# Minibinder variants against a probable dihydroxyacetone kinase regulator

The starting design is a 64-residue helical minibinder that lays its first two helices against a probable dihydroxyacetone kinase regulator from Eubacteriales. All structures and effects here come from prediction, not measurement, and real binding may differ.

Target sequence: MDQKRELTKYLLLQSFKELMLKYPFKKITIQMIADGAGVIRSTFYNYFKDKYELLEYCVEDEIMSSAYELLDIDMELEAIKMIFVRLEKDKAFIKKAFEITGQNSFRGILSKAIGTMFYKMIKKHGLNISSDVSFLTEENIVAYYSLGLVSAIELWLLEHDKVCASEMFETYIYLMSNSVLDLMDYGINI

Starting design: MSFLTREQFRRIVARLRRLFRRGGAGSDRAYEFMQDLIDVYGLPFLRRLVRALRNGDDDDDRDR

A model of the two together, with the target as the first chain:
């Protein structure tokens, strides 16, 4: 992939991010994105099929890429923390992105990316499941934790965005490491 | 979680060097990764990184 191709993708992404701060997603046209990037409309289509593919690229390149680098060197907790830090850095954009609903929702796109992260972790470390419940498959466990993290991020950025990324990370890890039943001192063993 | 052990730092430096050796898109990834690491770990990380890169691979061999 040459430097011109990467520069063009960067310019399209920055144009898109700037437009998202000013306009509802539905009102942003490919022409507006291309104009902001200093390219013609047909150039956009050389790189992306539509705005949703550009949004997917944004998540992968700007939110997840450094987390994946950390996973590749066995720094799993630091990878999760990196996601919180990256989201905090762009929270105005991410808050607008959560307004994108429907079949190609931002929640869905982010959940898929986070699911890839959890899948990589689970394949590397394995799962020690002491239950014979048939629904406890790797796929279903990945989905459960992916949806959980996306929900925690959404709560954070839409309702508690003054809390810093480090505190949100620590909160998330604590709640992942301790069942709600244990925190309530309920005493049931499953 | 705001600090890096010596082993973690070595892993990061090794990963950055592999990314830079790829050239092109690998160098772009390396710069993005460095920027993100500075955001997490701050100036102490940047100082360690500059020292490690200026002194070559000495940190990689020191614990043999």
């Amino acid at each position: 992939m040459d430097q011109k191709r990467e520069l063009t993708k960067y310019l399209l992404l920055q144009s898109f991010k700037e437009l998202m701060l000013k306009y509802p997603f539905k009102k942003i046209t490919i022409q507006m994105i291309a104009d902001g990037a200093g390219v013609i409309r047909s150039t956009f289509y050389n790189y992306f099929k539509d705005k949703y593919e550009l949004l997917e690229y944004c998540v992968e390149d700007e939110i997840m890429s450094s987390a994946y680098e950390l996973l590749d060197i066995d720094m799993e907790l630091e990878a999760i923390k990196m996601i919180f830090v990256r989201l905090e850095k762009d929270k105005a954009f991410i808050k607008k992105a959560f307004e994108i609903t429907g079949q190609n929702s931002f929640r869905g796109i982010l959940s898929k990316a986070i699911g890839t992260m959890f899948y990589k972790m689970i394949k590397k470390h394995g799962l020690n499941i002491s239950s014979d419940v048939s629904f406890l498959t790797e796929e279903n466990i990945v989905a459960y934790y992916s949806l959980g993290l996306v929900s925690a991020i959404e709560l954070w950025l839409l309702e508690h965005d003054k809390v810093c990324a480090s505190e949100m990370f620590e909160t998330y890890i604590y709640l992942m490491s301790n069942s709600v039943l244990d925190l309530m001192d309920y005493g049931i063993n499953i | 979680m705001s600090f890096l052990t010596r082993e973690q730092f070595r892993r990061i430096v090794a990963r950055l060097r592999r990314l830079f050796r790829r050239g092109g898109a690998g160098s772009d990834r390396a710069y993005e990764f460095m920027q993100d690491l500075i955001d997490v770990y701050g100036l102490p990380f940047l100082r360690r990184l500059v020292r490690a890169l200026r002194n070559g691979d000495d940190d990689d061999d020191r614990d043999r």

In helix 1, the binder's Gln8 and Ile12 rest against the target's Met75, Arg11 hydrogen-bonds to the target's Ile73 backbone, and Arg15 pairs with its Glu69 and Asp72. In helix 2, Phe33 covers the target's Ser66, Glu69 and Leu70, while Val40 meets its Met82 and Val85. The binder's Arg29, Asp36 and Asp39 form salt bridges with the target's Asp61, Arg86 and Lys89, respectively.

Each variant is compared with its parent, the best design so far, and all substitutions are in the binder.

## Ala25Asp/Asp28Arg/Glu32Arg/Asp57Thr

This variant is predicted to strengthen binding and becomes the parent. Glu32 sat beside the target's like-charged Asp61, whereas Arg32 pairs with Asp61 and Glu62. Arg28 bridges the target's Glu6, which Asp28 only grazed, and Asp61. Better charge matching plausibly outweighs placing Asp25 near Glu6 and losing Arg29's hold on the target's Asp61 and Ser65. Thr57 makes no lasting contact.

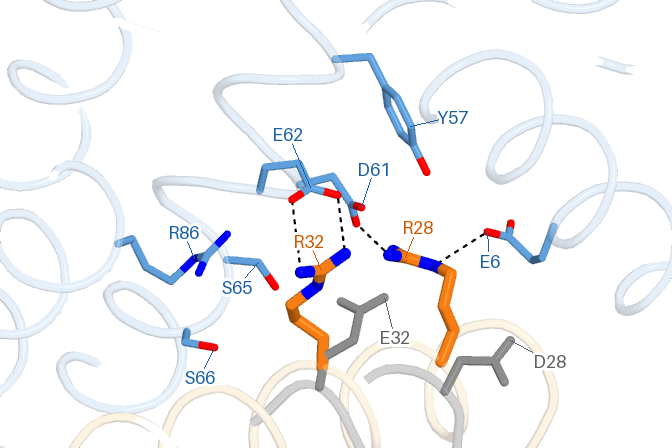
Glu32Arg and Asp28Arg near the target's Glu6, Asp61 and Glu62, with old side chains gray, new ones orange and target residues blue. These views use one predicted model apiece and draw its polar contacts as dashes; the text counts only contacts that most of the models share.

## Ser2Asp/Phe3Arg/Ile12Val

Predicted binding strengthens, and these substitutions are carried forward. Val12 touches the target's Met75 as Ile12 did, the new loop residues hardly engage, and the binder's Leu37 now reaches the target's Met82. These modest shifts do not clearly explain the gain.

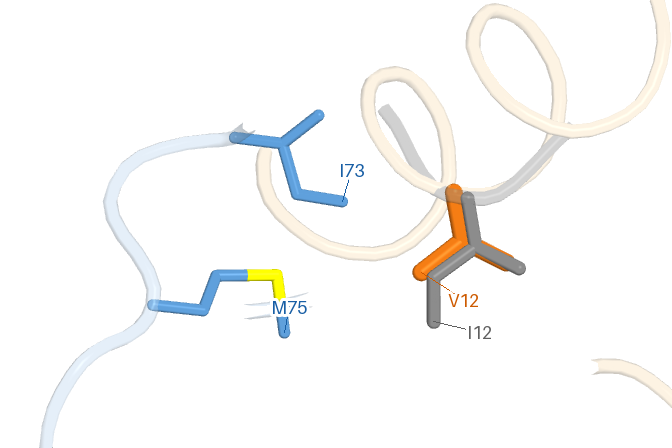
Ile12Val beside the target's Ile73 and Met75.

## Gln8Asn/Arg15Asp/Asp36Leu/Leu37Tyr

Binding is predicted to weaken greatly, with no reliable placement of the binder, so the parent stays. In the parent's arrangement, Asp15 would face the target's acidic Glu69 and Asp72, and Leu36 could not replace the aspartate's bonds to the target's Ser66 and Arg86.

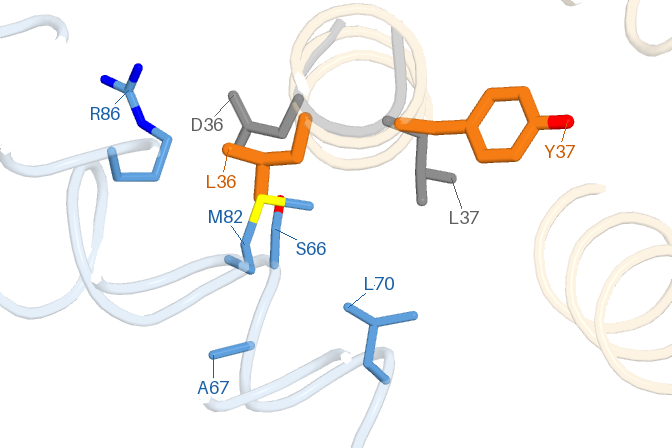
Asp36Leu and Leu37Tyr, laid onto the parent's pose, near the target's Ser66, Met82 and Arg86.

## Leu19Ile/Arg29Tyr/Asp39Glu

The combination is predicted to weaken binding and is dropped. Tyr29 trades a salt bridge with the target's Glu69 for a hydrogen bond to its Asp61, and Arg28 lets go of the target's Glu6. These losses may matter, although other ion pairs form, Ile19 contacts Glu69, and Glu39 still pairs with the target's Lys89.

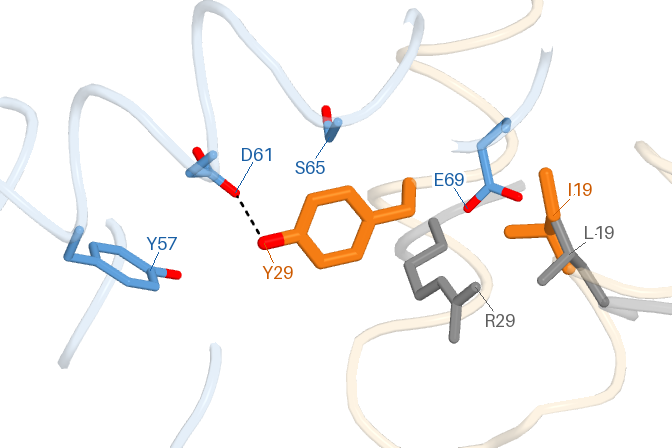
Arg29Tyr and Leu19Ile near the target's Asp61, Ser65 and Glu69.

## Gln8Ile/Asp25Arg/Phe33His/Asp36Asn

Much weaker binding is predicted, and the variant, whose pose is uncertain, is set aside. Ile8 cannot reproduce the glutamine's hydrogen bond to the target's Glu78, His33 offers the target's Leu70 a more polar ring, and Asn36 lacks the charge that suited its Arg86. Any of these could contribute.

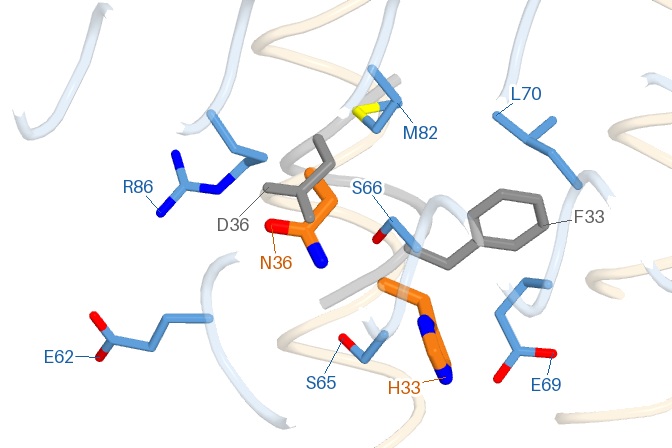
Asp36Asn and Phe33His, laid onto the parent's pose, near the target's Ser66, Leu70 and Arg86.

## Ile38Val/Arg62Glu/Arg64Asp

Predicted binding is essentially unchanged, and the parent is kept. None of these binder positions steadily touches the target before or after, which probably explains why even charge reversals are tolerated.

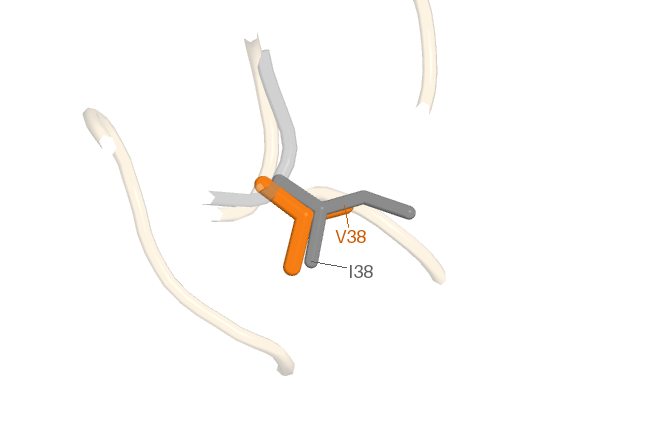
Ile38Val, with no target residue close enough to show.

## Arg29Glu/Arg32Asn/Leu37Lys/Asp39Arg

This set is predicted to weaken binding severely, leaves no trustworthy pose, and is discarded. Glu29 and Arg39 would meet like charges at their former target partners, Glu69 and Lys89. Asn32 gives up the charge facing the target's Asp61, and Lys37 brings one to its nonpolar Met82.

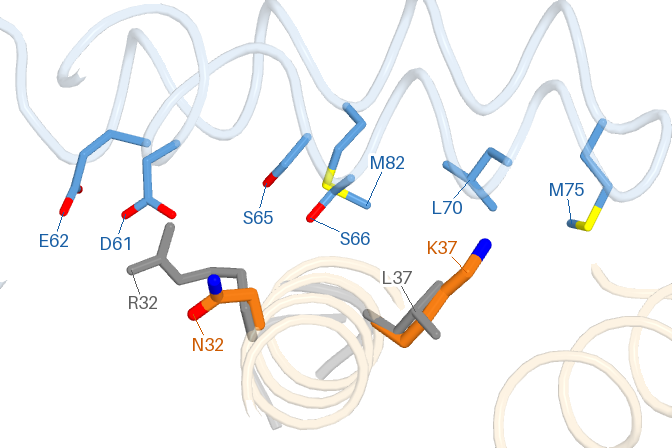
Arg32Asn and Leu37Lys near the target's Asp61, Glu62 and Met82.

## Gln8Glu/Arg32Glu/Phe33Leu/Leu43Val

A large predicted loss of binding leaves the parent in place. Glu8 turns the hydrogen bond with the target's Glu78 into a like-charge encounter. Glu32 leaves the target's Asp61 for its Arg86. Leu33 retains the target's Leu70 but not Ser66 or Glu69, suggesting that it covers this surface less well than a ring.

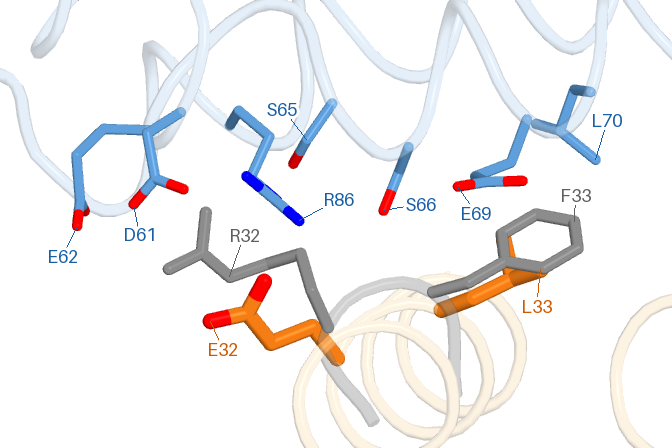
Arg32Glu and Phe33Leu near the target's Asp61, Leu70 and Arg86.

## Arg28Pro/Arg32Glu/Met34Leu/Arg64Asp

These substitutions are predicted to weaken binding sharply and are not kept. Pro28 loses the arginine's links to the target's Glu6 and Asp61 and may disturb helix 2. Glu32 now faces the target's Asp61 and Glu62, where repulsion is likely. Binder positions 34 and 64 remain out of contact.

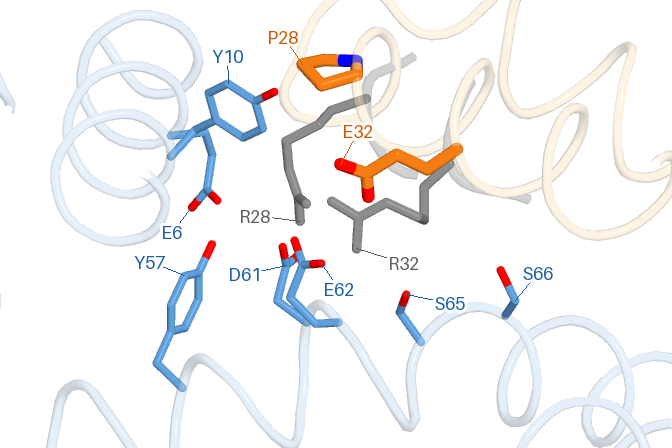
Arg32Glu and Arg28Pro near the target's Glu6, Asp61 and Glu62.

## Val12Met/Arg15His/Leu19His/Phe33Met

Predicted binding is far weaker, so the parent stands. Both histidines hydrogen-bond to the target's Glu69, probably a poor exchange for Arg15's salt bridges with Glu69 and Asp72. Met33 loses touch with the target's Ser66, while Met12 preserves the contact with its Met75.

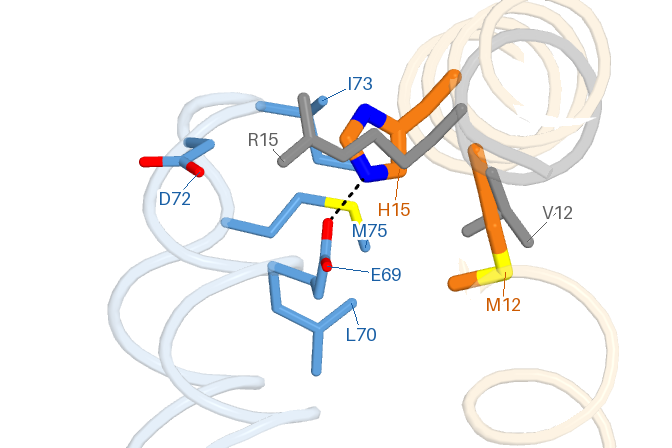
Arg15His and Val12Met near the target's Glu69, Asp72 and Met75.

## Arg11Ile/Arg15Gln/Asp39Asn

This variant is predicted to weaken binding and goes no further. Ile11 still leans on the target's Ile73 but cannot hydrogen-bond to its backbone. Gln15 keeps a hydrogen bond to the target's Glu69, and Asn39 only brushes its Lys89. Neutral side chains appear not to replace the lost ion pairs.

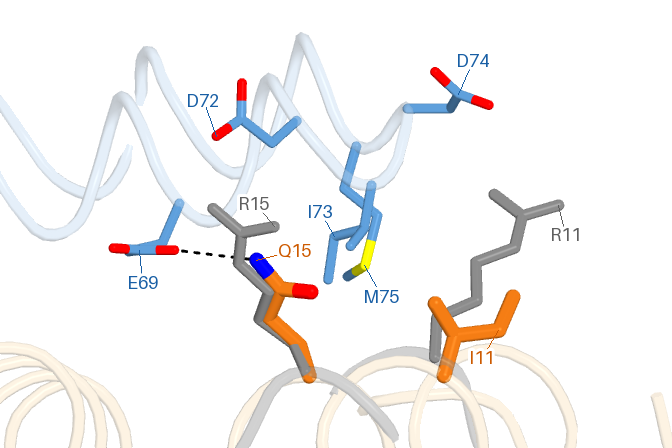
Arg15Gln and Arg11Ile near the target's Glu69, Asp72 and Ile73.

## Leu19Arg/Arg28His/Val40Tyr

Binding is predicted to weaken substantially, and the parent is retained. Arg19 gains a salt bridge with the target's Glu69, but His28 offers its Asp61 a hydrogen bond in place of ion pairing. Tyr40 bonds to the target's Lys81 and leaves Met82. The binder's Val12 and Leu37 also lose their methionine contacts, perhaps because the bulky ring shifts the fit.

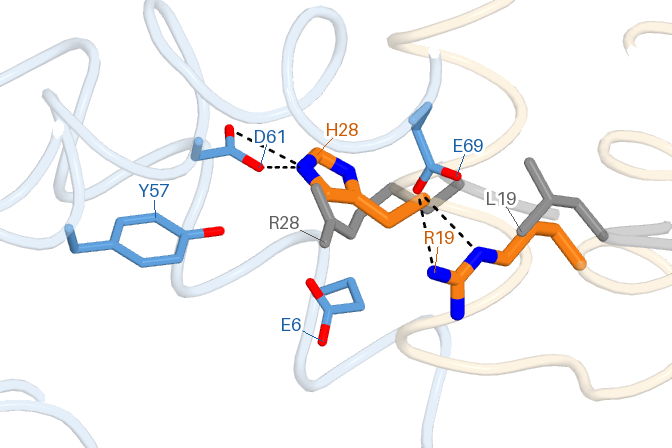
Arg28His and Leu19Arg near the target's Glu6, Asp61 and Glu69.

## Leu4Pro/Arg11Gln/Val12Ala/Gln35Arg

The prediction is for much weaker binding, and the variant is dropped. Gln11 loses the hydrogen bond to the target's Ile73 backbone, Ala12 seems too short to reach its Met75, and Pro4 no longer grazes that methionine. Arg35 also adds positive charge near the target's Arg86.

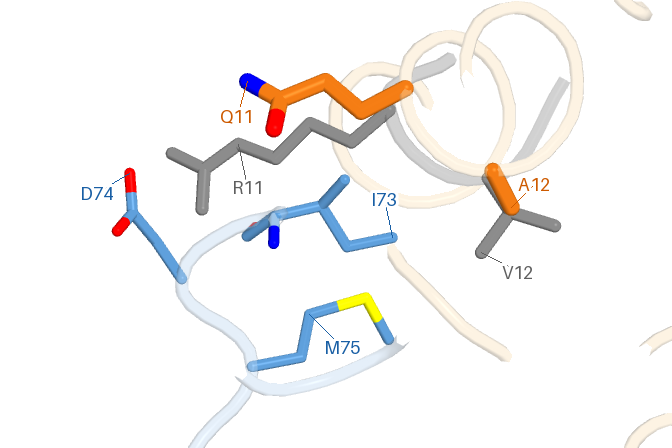
Arg11Gln and Val12Ala beside the target's Ile73 and Met75.

## Val12Ile/Arg28Asp/Gln35Asp

Together these are predicted to weaken binding, so the parent remains. Ile12 still touches the target's Met75, and Asp35 makes no lasting contact. Asp28 is the likeliest cause, exchanging salt bridges with the target's Glu6 and Asp61 for a like charge near Glu6.

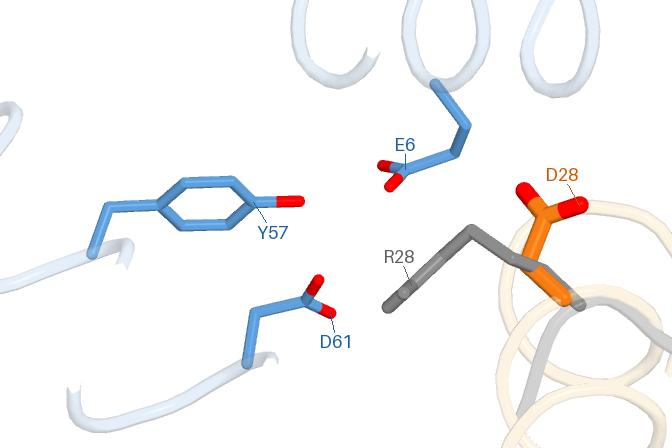
Arg28Asp near the target's Glu6, Tyr57 and Asp61.

## Arg15Glu/Phe33Glu/Val40Thr

Predicted binding falls steeply, with no dependable pose, and the variant is discarded. Both glutamates would crowd the target's acidic Glu69, and Thr40 would bring a hydroxyl to its nonpolar Met82 and Val85.

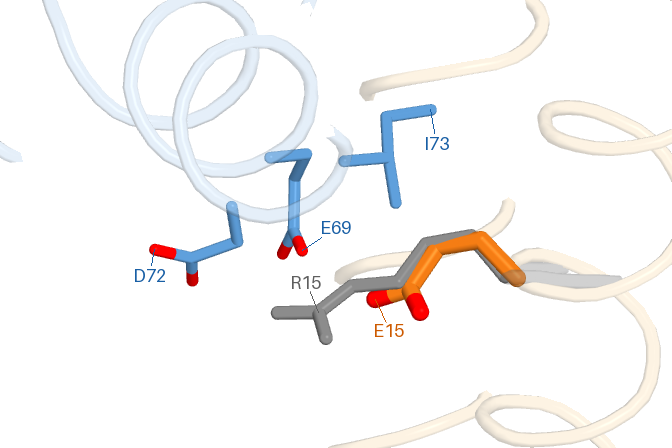
Arg15Glu, laid onto the parent's pose, near the target's Glu69, Asp72 and Ile73.

## Arg11Trp/Arg29Gln/Phe33Asn/Tyr41His

This combination is predicted to weaken binding greatly and is not adopted. The binder's placement is uncertain, but small, polar Asn33 would probably leave the target's Leu70 poorly covered. Gln29 forfeits the salt bridge to the target's Glu69, and Trp11 removes the arginine that bonded to its Ile73 backbone.

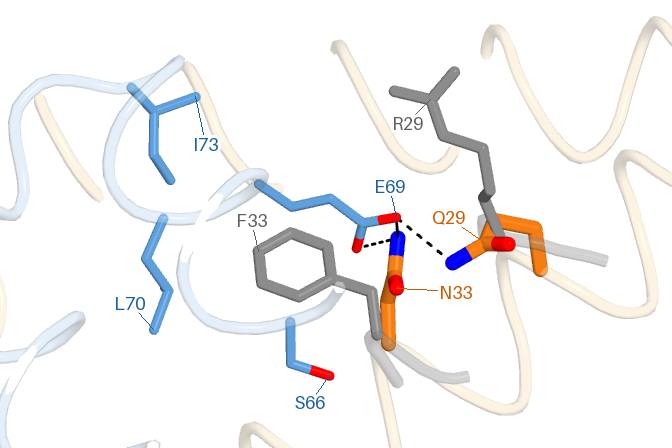
Phe33Asn and Arg29Gln near the target's Ser66, Glu69 and Leu70.

## The best design and what the target favors

The best design carries Ser2Asp/Phe3Arg/Ile12Val/Ala25Asp/Asp28Arg/Glu32Arg/Asp57Thr. It has a confidently modelled interface and is predicted to bind more strongly than the start.

Final design: MDRLTREQFRRVVARLRRLFRRGGDGSRRAYRFMQDLIDVYGLPFLRRLVRALRNGTDDDDRDR

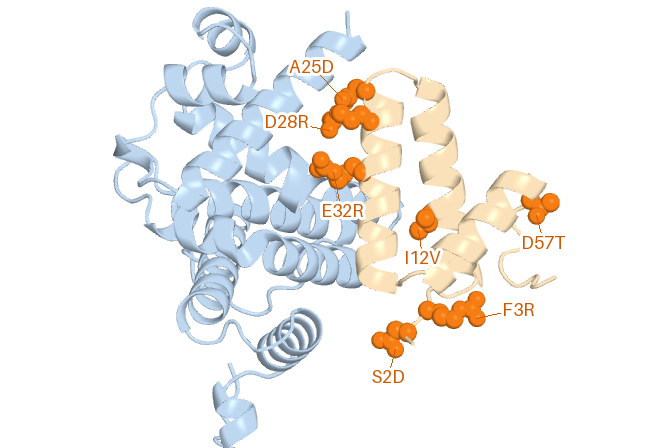
The final complex, with the target pale blue, the binder pale orange and side chains that differ from the start as orange spheres.

Because substitutions always came in groups, preferences at single positions are inferences. The predictions favor arginines along the target's acidic surface: binder positions 28 and 32 facing Glu6, Asp61 and Glu62, and positions 15 and 29 around Glu69 and Asp72. They also favor Asp36 and Asp39 opposite the target's Arg86 and Lys89, with Gln8 and Arg11 donating hydrogen bonds to its Glu78 and Ile73 backbone.

For nonpolar contact, the predictions favor Phe33 over the target's Leu70, Val12 against its Met75, and Leu37 and Val40 at its Met82. Every variant replacing Phe33 has far weaker predicted binding, while binder positions 38, 62 and 64 appear tolerant. The changes to avoid are neutralizing or reversing the paired charges, shrinking position 12 to alanine, and putting polar side chains at positions 33, 37 or 40.